The starting design was a 94-residue minibinder set against archaeal ribonuclease P protein component 1. All structures and binding effects described here were model predictions, and experiments might show otherwise.

Target sequence: MTADILRHELIGLEIEVVTSPNSSLVGIKGKIIDETRNTLRIQGRGKVLTIMKNAIVFRASIGGRIVEIDGSSIMGRPEDRIKK

Starting design: SKEYRLAVTKMALRNLLRLMDTGQPEVEISPKILKRQLMEAKKYSKSKKINKMIDDALKEFNLVDANDKNGLVPIDAKKFMKRVNAILKEVDKQ

Backbone model:
Amino acid sequence: MTADILRHELIGLEIEVVTSPNSSLVGIKGKIIDETRNTLRIQGRGKVLTIMKNAIVFRASIGGRIVEIDGSSIMGRPEDRIKK
Amino acid sequence: SKEYRLAVTKMALRNLLRLMDTGQPEVEISPKILKRQLMEAKKYSKSKKINKMIDDALKEFNLVDANDKNGLVPIDAKKFMKRVNAILKEVDKQ
Repeated sequence: MTADILRHELIGLEIEVVTSPNSSLVGIKGKIIDETRNTLRIQGRGKVLTIMKNAIVFRASIGGRIVEIDGSSIMGRPEDRIKK
Repeated sequence: SKEYRLAVTKMALRNLLRLMDTGQPEVEISPKILKRQLMEAKKYSKSKKINKMIDDALKEFNLVDANDKNGLVPIDAKKFMKRVNAILKEVDKQ
């Protein structure tokens, strides 16, 4: 499950933050519109937020199923992940 | 390697398709985000023809000077995806 996520292209996924040491991030919903080595950009209702991957556990719909993803497990640039 | 470069170029172009494929005729999105993916595809393509097609797309959708201050703008999804699919088709010929 986690290894499949490492190869998955994350841009376009609709997500909800479910856990974070920063409580203001919990409950944030939106679409992943960009990814860097260490961050995700999330577009909500007219607003774009940049969040550290390792600051959140988030829920995503992949293939019609709800999957919980620990952001620390997807650190690294997307192009580096496709090498593996 | 050529295989890796083309894989990265295709990934960037597929990201653009996923961002536009919402079922709605227009997609509200930051033009900077679209520019980033097109520039990423261009960076790895190493093809004058593909780079020209990417440059033409940047101009057509007013993305050349895009930045974070542009906010969210409506993009014609069908028109944008048609352009991106044409570029992907050319990449597959490489």

The binder's first helix lay along the target's Glu9, Ile11, Pro78 and Glu79. Its second helix crossed the target's strand residues Ile33, Asp34 and Arg41 and reached toward Glu79, while a binder strand and loop met target Gln43. All swaps were made in the binder.

## Variant 1: M11Y, I33V

Binder Met11 rested against target Glu9, Pro78 and Glu79, and binder Ile33 against target Ile33, Asp34 and Arg41. Swapping both gave a poorer predicted binder, and the starting design remained the current lead. The variant could not be placed reliably, leaving the cause unclear.

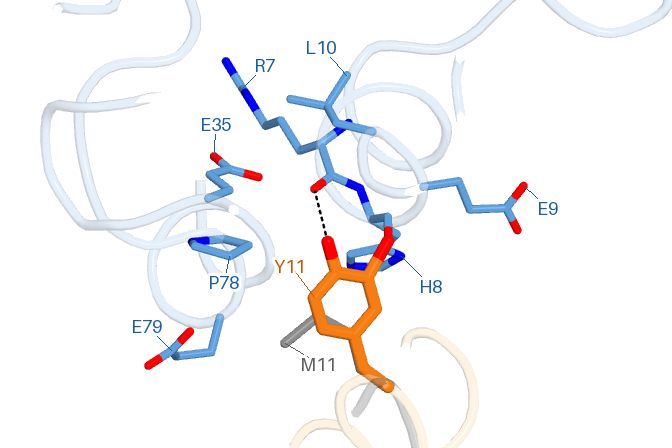
M11Y near target Glu9, Pro78 and Glu79, with the old side chain gray, the new one orange and target residues blue. Throughout, dashed lines are the polar contacts of just the one model drawn; some don't hold up in repeat predictions, and the text doesn't count them.

## Variant 2: I33V, E40M

I33V was now paired with a swap at Glu40, a second-helix residue close to the like-charged target Glu79. Predicted affinity increased greatly, and both swaps entered the current lead. Val33 retained target Ile33 and Asp34, Met40 grazed Glu79, and binder Tyr4 gained a hydrogen bond to the Glu79 backbone. Relief of charge repulsion was a plausible reason, although E40M was never tested alone.

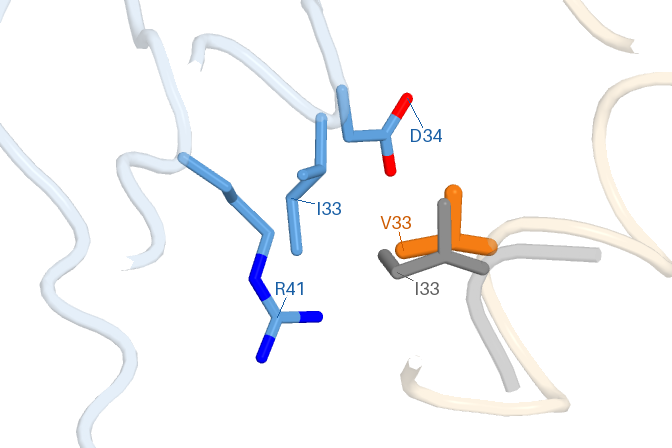
I33V beside target Ile33, Asp34 and Arg41.

## Variant 3: Y4M, R36A, L72F

Tyr4 bonded to the backbone of target Glu79, Arg36 formed a salt bridge with target Asp34 and a hydrogen bond to the Glu35 backbone, and Leu72 leaned on target Gln43 and Gly46. The variant was far inferior by the score, with no dependable binding mode. Methionine and alanine could not supply those polar links, which may have contributed.

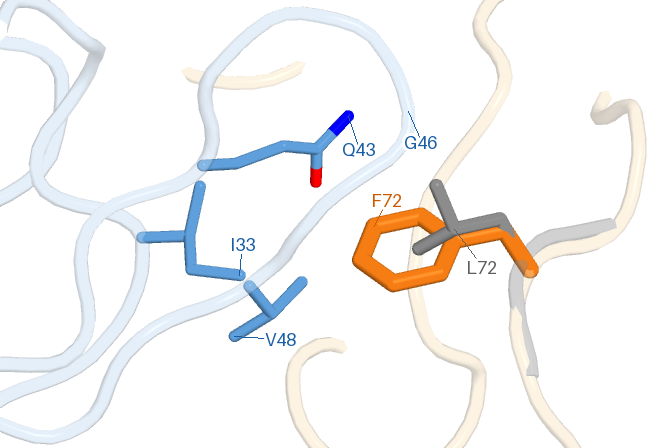
L72F, overlaid on the earlier pose, near target Gln43 and Gly46.

## Variant 4: Q37L, Y44V

Both residues sat in the second helix, Gln37 brushing target Ile11 and Asp34, and Tyr44 brushing target Glu79. The swaps were predicted to weaken binding greatly, and the docking became uncertain. Such light contacts did not explain so large a loss.

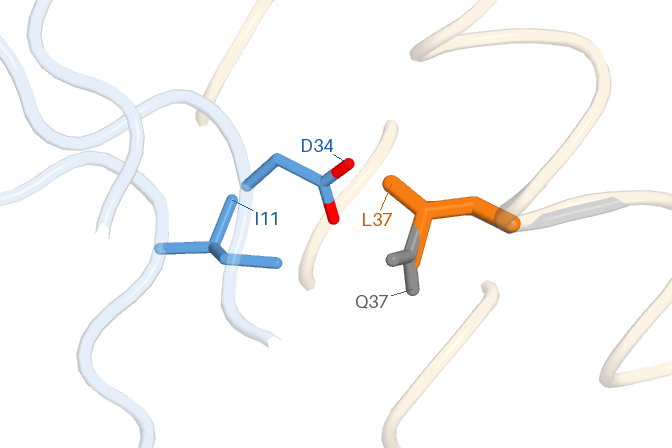
Q37L, overlaid on the earlier pose, near target Ile11 and Asp34.

## Variant 5: R14P, E28W

Arg14 in the first helix formed a salt bridge with target Glu9, and Glu28 in the binder's strand made a backbone hydrogen bond with target Gln43. This was a much poorer predicted binder, lacking a reliable placement. Proline would remove the charge pair and might also distort the helix.

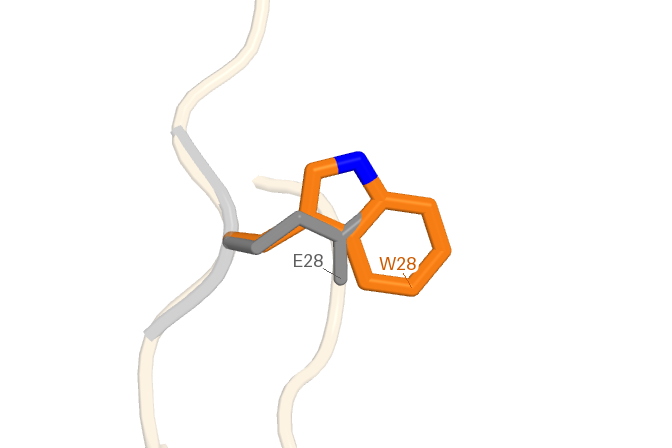
E28W overlaid on the earlier pose, with no target residue near enough to draw.

## Variant 6: Y4R, V8I, R18K

Along the first helix, Tyr4 bonded to target Glu79, Val8 touched target Glu79 and Ile82, and Arg18 engaged both target Glu9 and the Ile11 backbone. Predicted affinity decreased sharply, and no trustworthy complex emerged. Losing the tyrosine ring or the arginine's branched hydrogen-bond donors could have mattered.

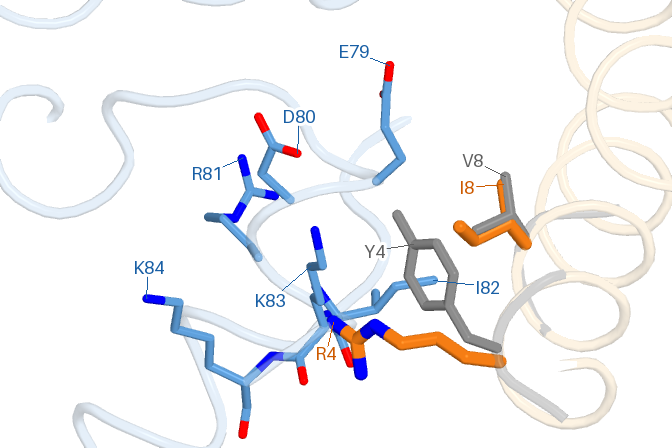
Y4R and V8I, overlaid on the earlier pose, near target Glu79, Ile82 and Lys83.

## Variant 7: K32F, N67K, K69P

Lys32 in the second helix lay near the like-charged target Arg41, while loop residues Asn67 and Lys69 had no lasting target contact. The variant was a better predicted binder and became the current lead with all three swaps. Pro69 settled against Arg41, Phe32 brushed it, and Lys67 stayed clear. Reduced repulsion and the new packing may have outweighed the loss of binder Asp68's salt bridge to Arg41.

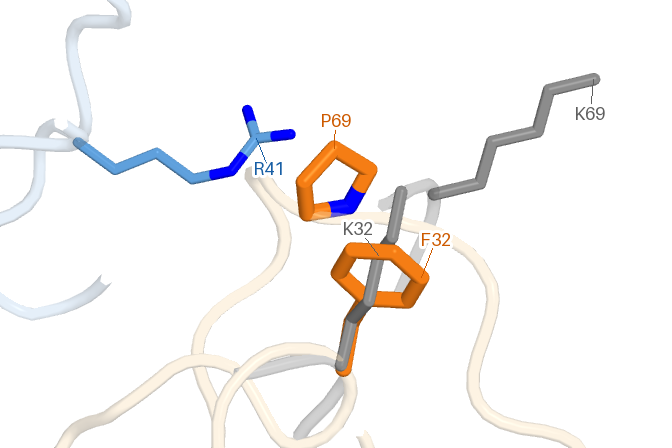
K69P and K32F near target Arg41, with the old binder overlaid on the new pose.

## Variant 8: V8I, V33L, N70Q

Val8 contacted target Glu79, Val33 contacted target Ile33 and Asp34, and Asn70 grazed target Val48. These enlargements were predicted to weaken binding greatly. Yet Ile8 additionally reached target Ile82, Leu33 reached target Arg41, and Gln70 still grazed Val48. The added bulk may have fitted poorly, but the contacts offered no clear explanation.

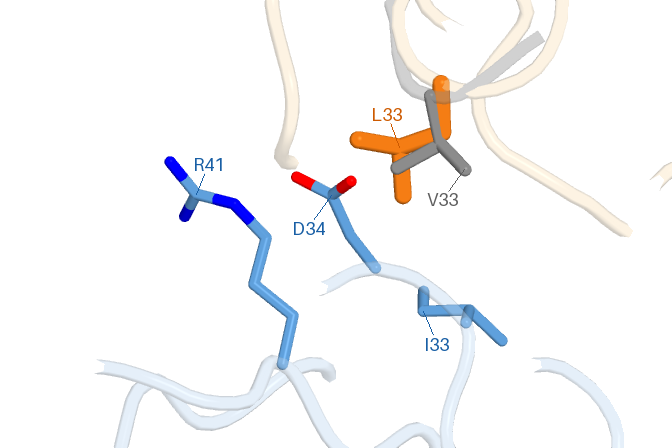
V33L beside target Ile33, Asp34 and Arg41.

## Variant 9: M11N, R18Y

Met11 lay against target Pro78 and Ile82, and Arg18 held target Glu9 and the Ile11 backbone. Predicted affinity decreased steeply. The binder shifted, Asn11 kept only Ile82, and Tyr18 made no stable contact. Losing both nonpolar packing and polar anchoring probably loosened the first helix.

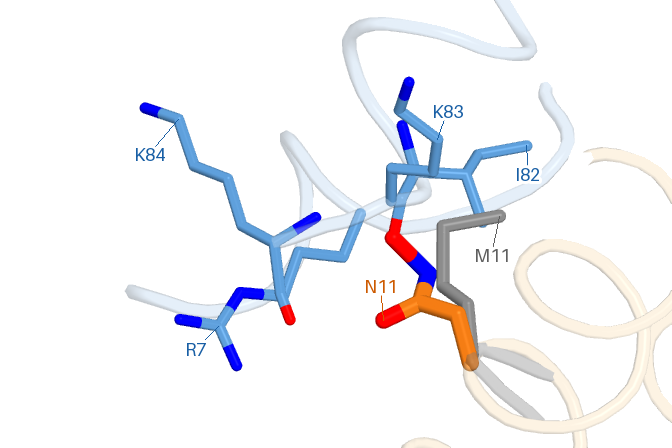
M11N near target Ile82, with the old binder overlaid on the new pose.

## Variant 10: Y4R, Y44T, N70I

Tyr4 bonded to the target Glu79 backbone and nestled against Glu79, Ile82 and Lys84, whereas Tyr44 and Asn70 only skimmed target Glu79 and Val48, respectively. By the score, this variant was far inferior. Arg4 merely brushed Lys84, Thr44 lost contact, and Ile70 remained marginal. Arginine seemed ill suited to this lysine-bearing end of the target.

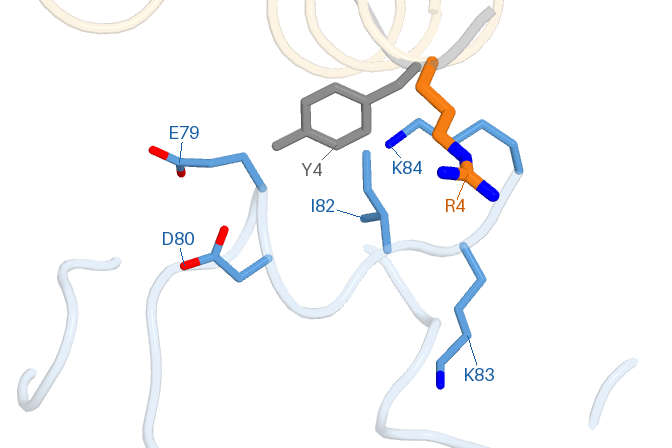
Y4R near target Glu79, Ile82 and Lys84.

## Variant 11: N15D, R36M

Asn15 rested on target Ile11, and Arg36 held target Asp34 and the Glu35 backbone. The result was a much poorer predicted binder whose position was uncertain. Both swaps made the binder more negative opposite an acidic surface, a likely penalty.

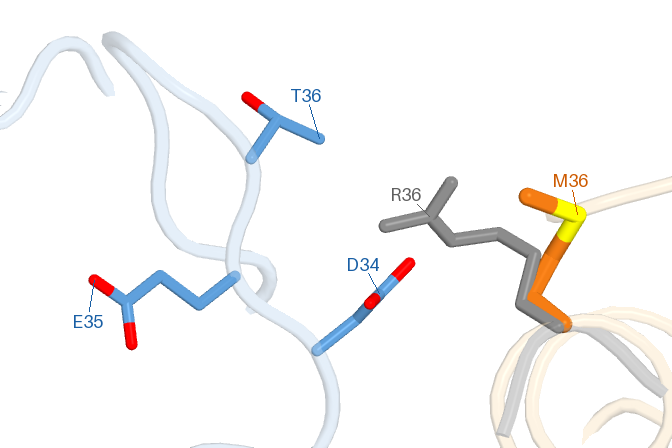
R36M, overlaid on the earlier pose, near target Asp34 and Glu35.

## Variant 12: M11Y, R36K

Met11 touched target Pro78 and Ile82, and Arg36 again gripped target Asp34 and Glu35. Predicted affinity was essentially unchanged, and the current lead was kept. Tyr11 preserved both contacts and added target His8, while Lys36 kept the salt bridge but not the backbone bond. Bulk at 11 and positive charge at 36 apparently sufficed here, though opposing effects could have cancelled.

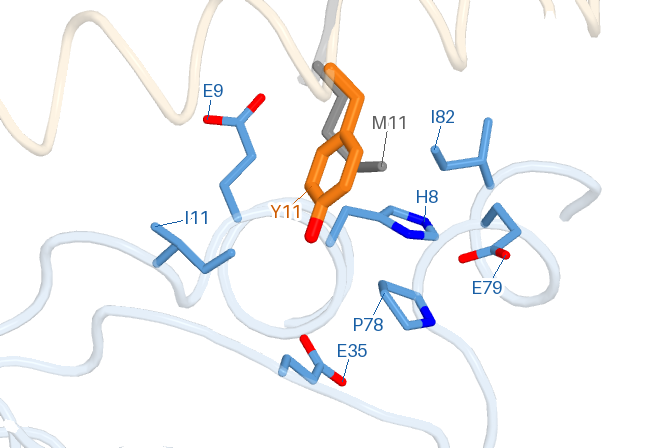
M11Y near target His8, Pro78 and Ile82.

## Variant 13: P69I, L72D

In the binder's loop, Pro69 met target Arg41, and Leu72 met target Gln43 and Gly46. The pair was predicted to weaken binding markedly. Ile69 reached target Ile33 as well as Arg41, and Asp72 hydrogen-bonded to Gln43. However, the binder's Glu28 and Arg36 lost their bonds to target Gln43 and Glu35, and its Val33 left target Asp34, suggesting that the altered loop disturbed the wider fit.

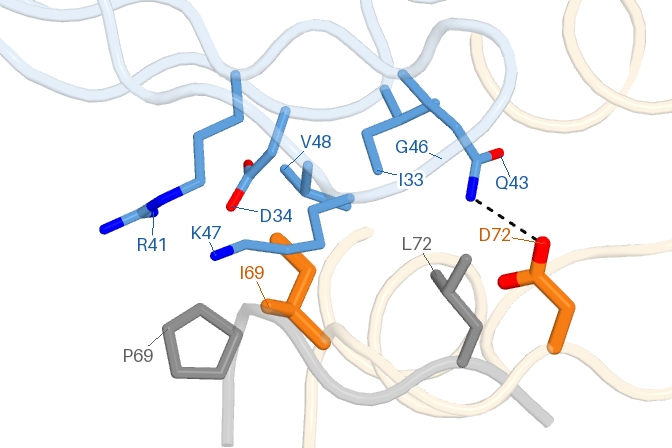
P69I and L72D near target Ile33, Arg41 and Gln43.

## Variant 14: Y4R, N15Q

Tyr4 engaged target Glu79, Ile82 and Lys84, and Asn15 touched target Ile11. Predicted affinity decreased greatly. Gln15 added target Glu9 and binder Arg18 added target Gly12, but Arg4 only grazed target Lys83. Every Y4R variant had fared badly, pointing to the lost tyrosine, though that swap was never isolated.

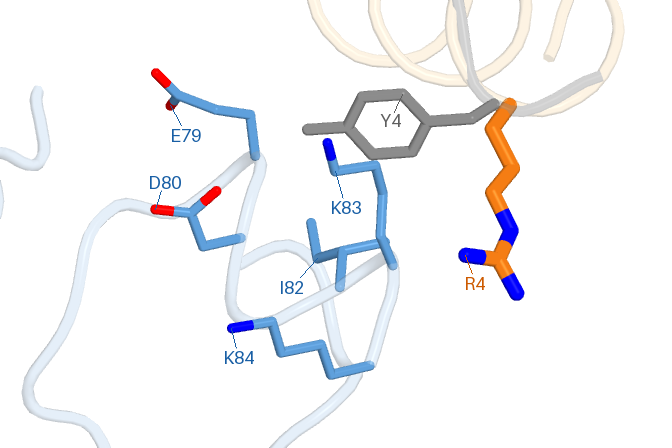
Y4R near target Glu79, Ile82 and Lys83.

## Variant 15: Y4W, Y44I

Tyr4 bonded to target Glu79 and lay against Ile82 and Lys84, while Tyr44 lightly touched Glu79. The variant was inferior by the score. Trp4 kept the hydrogen bond but exchanged Ile82 and Lys84 for target Lys83, and Ile44 lost contact. The retained ring and bond may explain why the drop was smaller than with arginine.

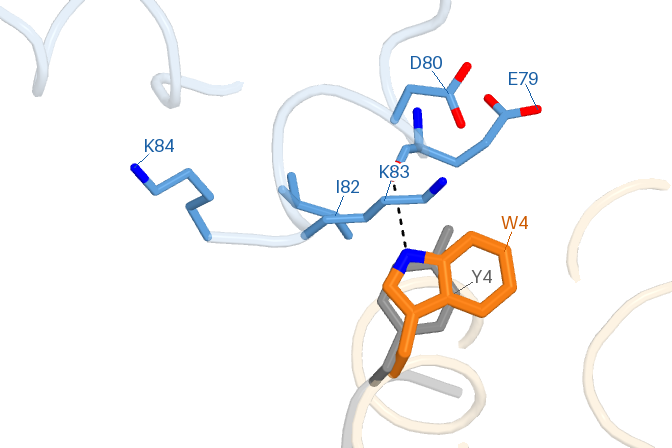
Y4W near target Glu79, Ile82 and Lys83.

## Variant 16: E26L, K46R

Neither Glu26 in the binder's strand nor Lys46 in a loop made sustained contact with the target. The swaps were predicted to strengthen binding, and both joined the current lead. The new side chains also stayed clear, while binder Val8 gained target Ile82 and binder Arg18 lost its salt bridge to target Glu9. These contacts did not readily explain the gain.

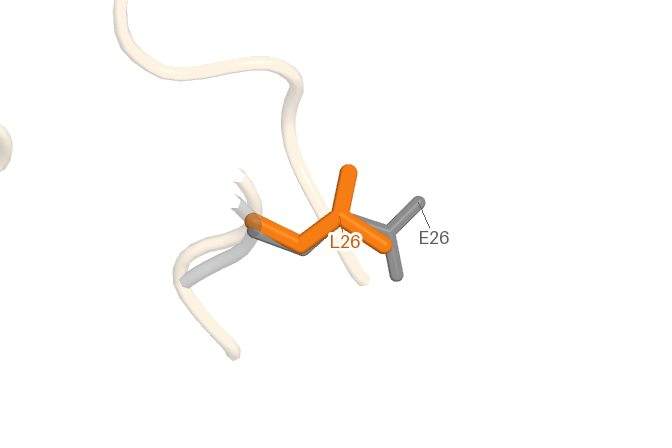
E26L, with no target residue near enough to draw.

## The final design

Variant 16 was the best overall, a far better predicted binder than the start, with a confidently modelled interface. It carried E26L, K32F, I33V, E40M, K46R, N67K and K69P.

Final sequence: SKEYRLAVTKMALRNLLRLMDTGQPLVEISPFVLKRQLMMAKKYSRSKKINKMIDDALKEFNLVDAKDPNGLVPIDAKKFMKRVNAILKEVDKQ

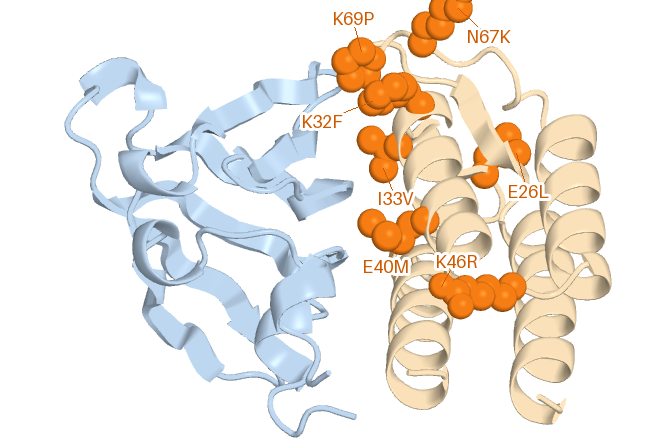
The final complex, with the target pale blue, the binder pale orange and side chains that differ from the start as orange spheres.

Although swaps were always tested in groups, the predictions favored a consistent pattern. Around target Pro78, Glu79 and Ile82, they favored binder Tyr4 for its ring and hydrogen bond, a compact Val8, methionine or possibly tyrosine at 11, and an uncharged Met40. Target Ile11 was held by binder Asn15, Leu19 and the hydrogen-bonding Arg18. The target's strands were best matched by a small Val33, a positive side chain at 36 facing Asp34, Pro69 against Arg41, and Leu72 and the Glu28 backbone at Gln43.

The predictions disfavored like charges facing target Glu79 or Arg41, and designs with arginine at binder position 4, proline in the first helix, aspartate at 15 or 72, or a neutral residue at 36. Extra contacts alone did not reliably raise predicted affinity.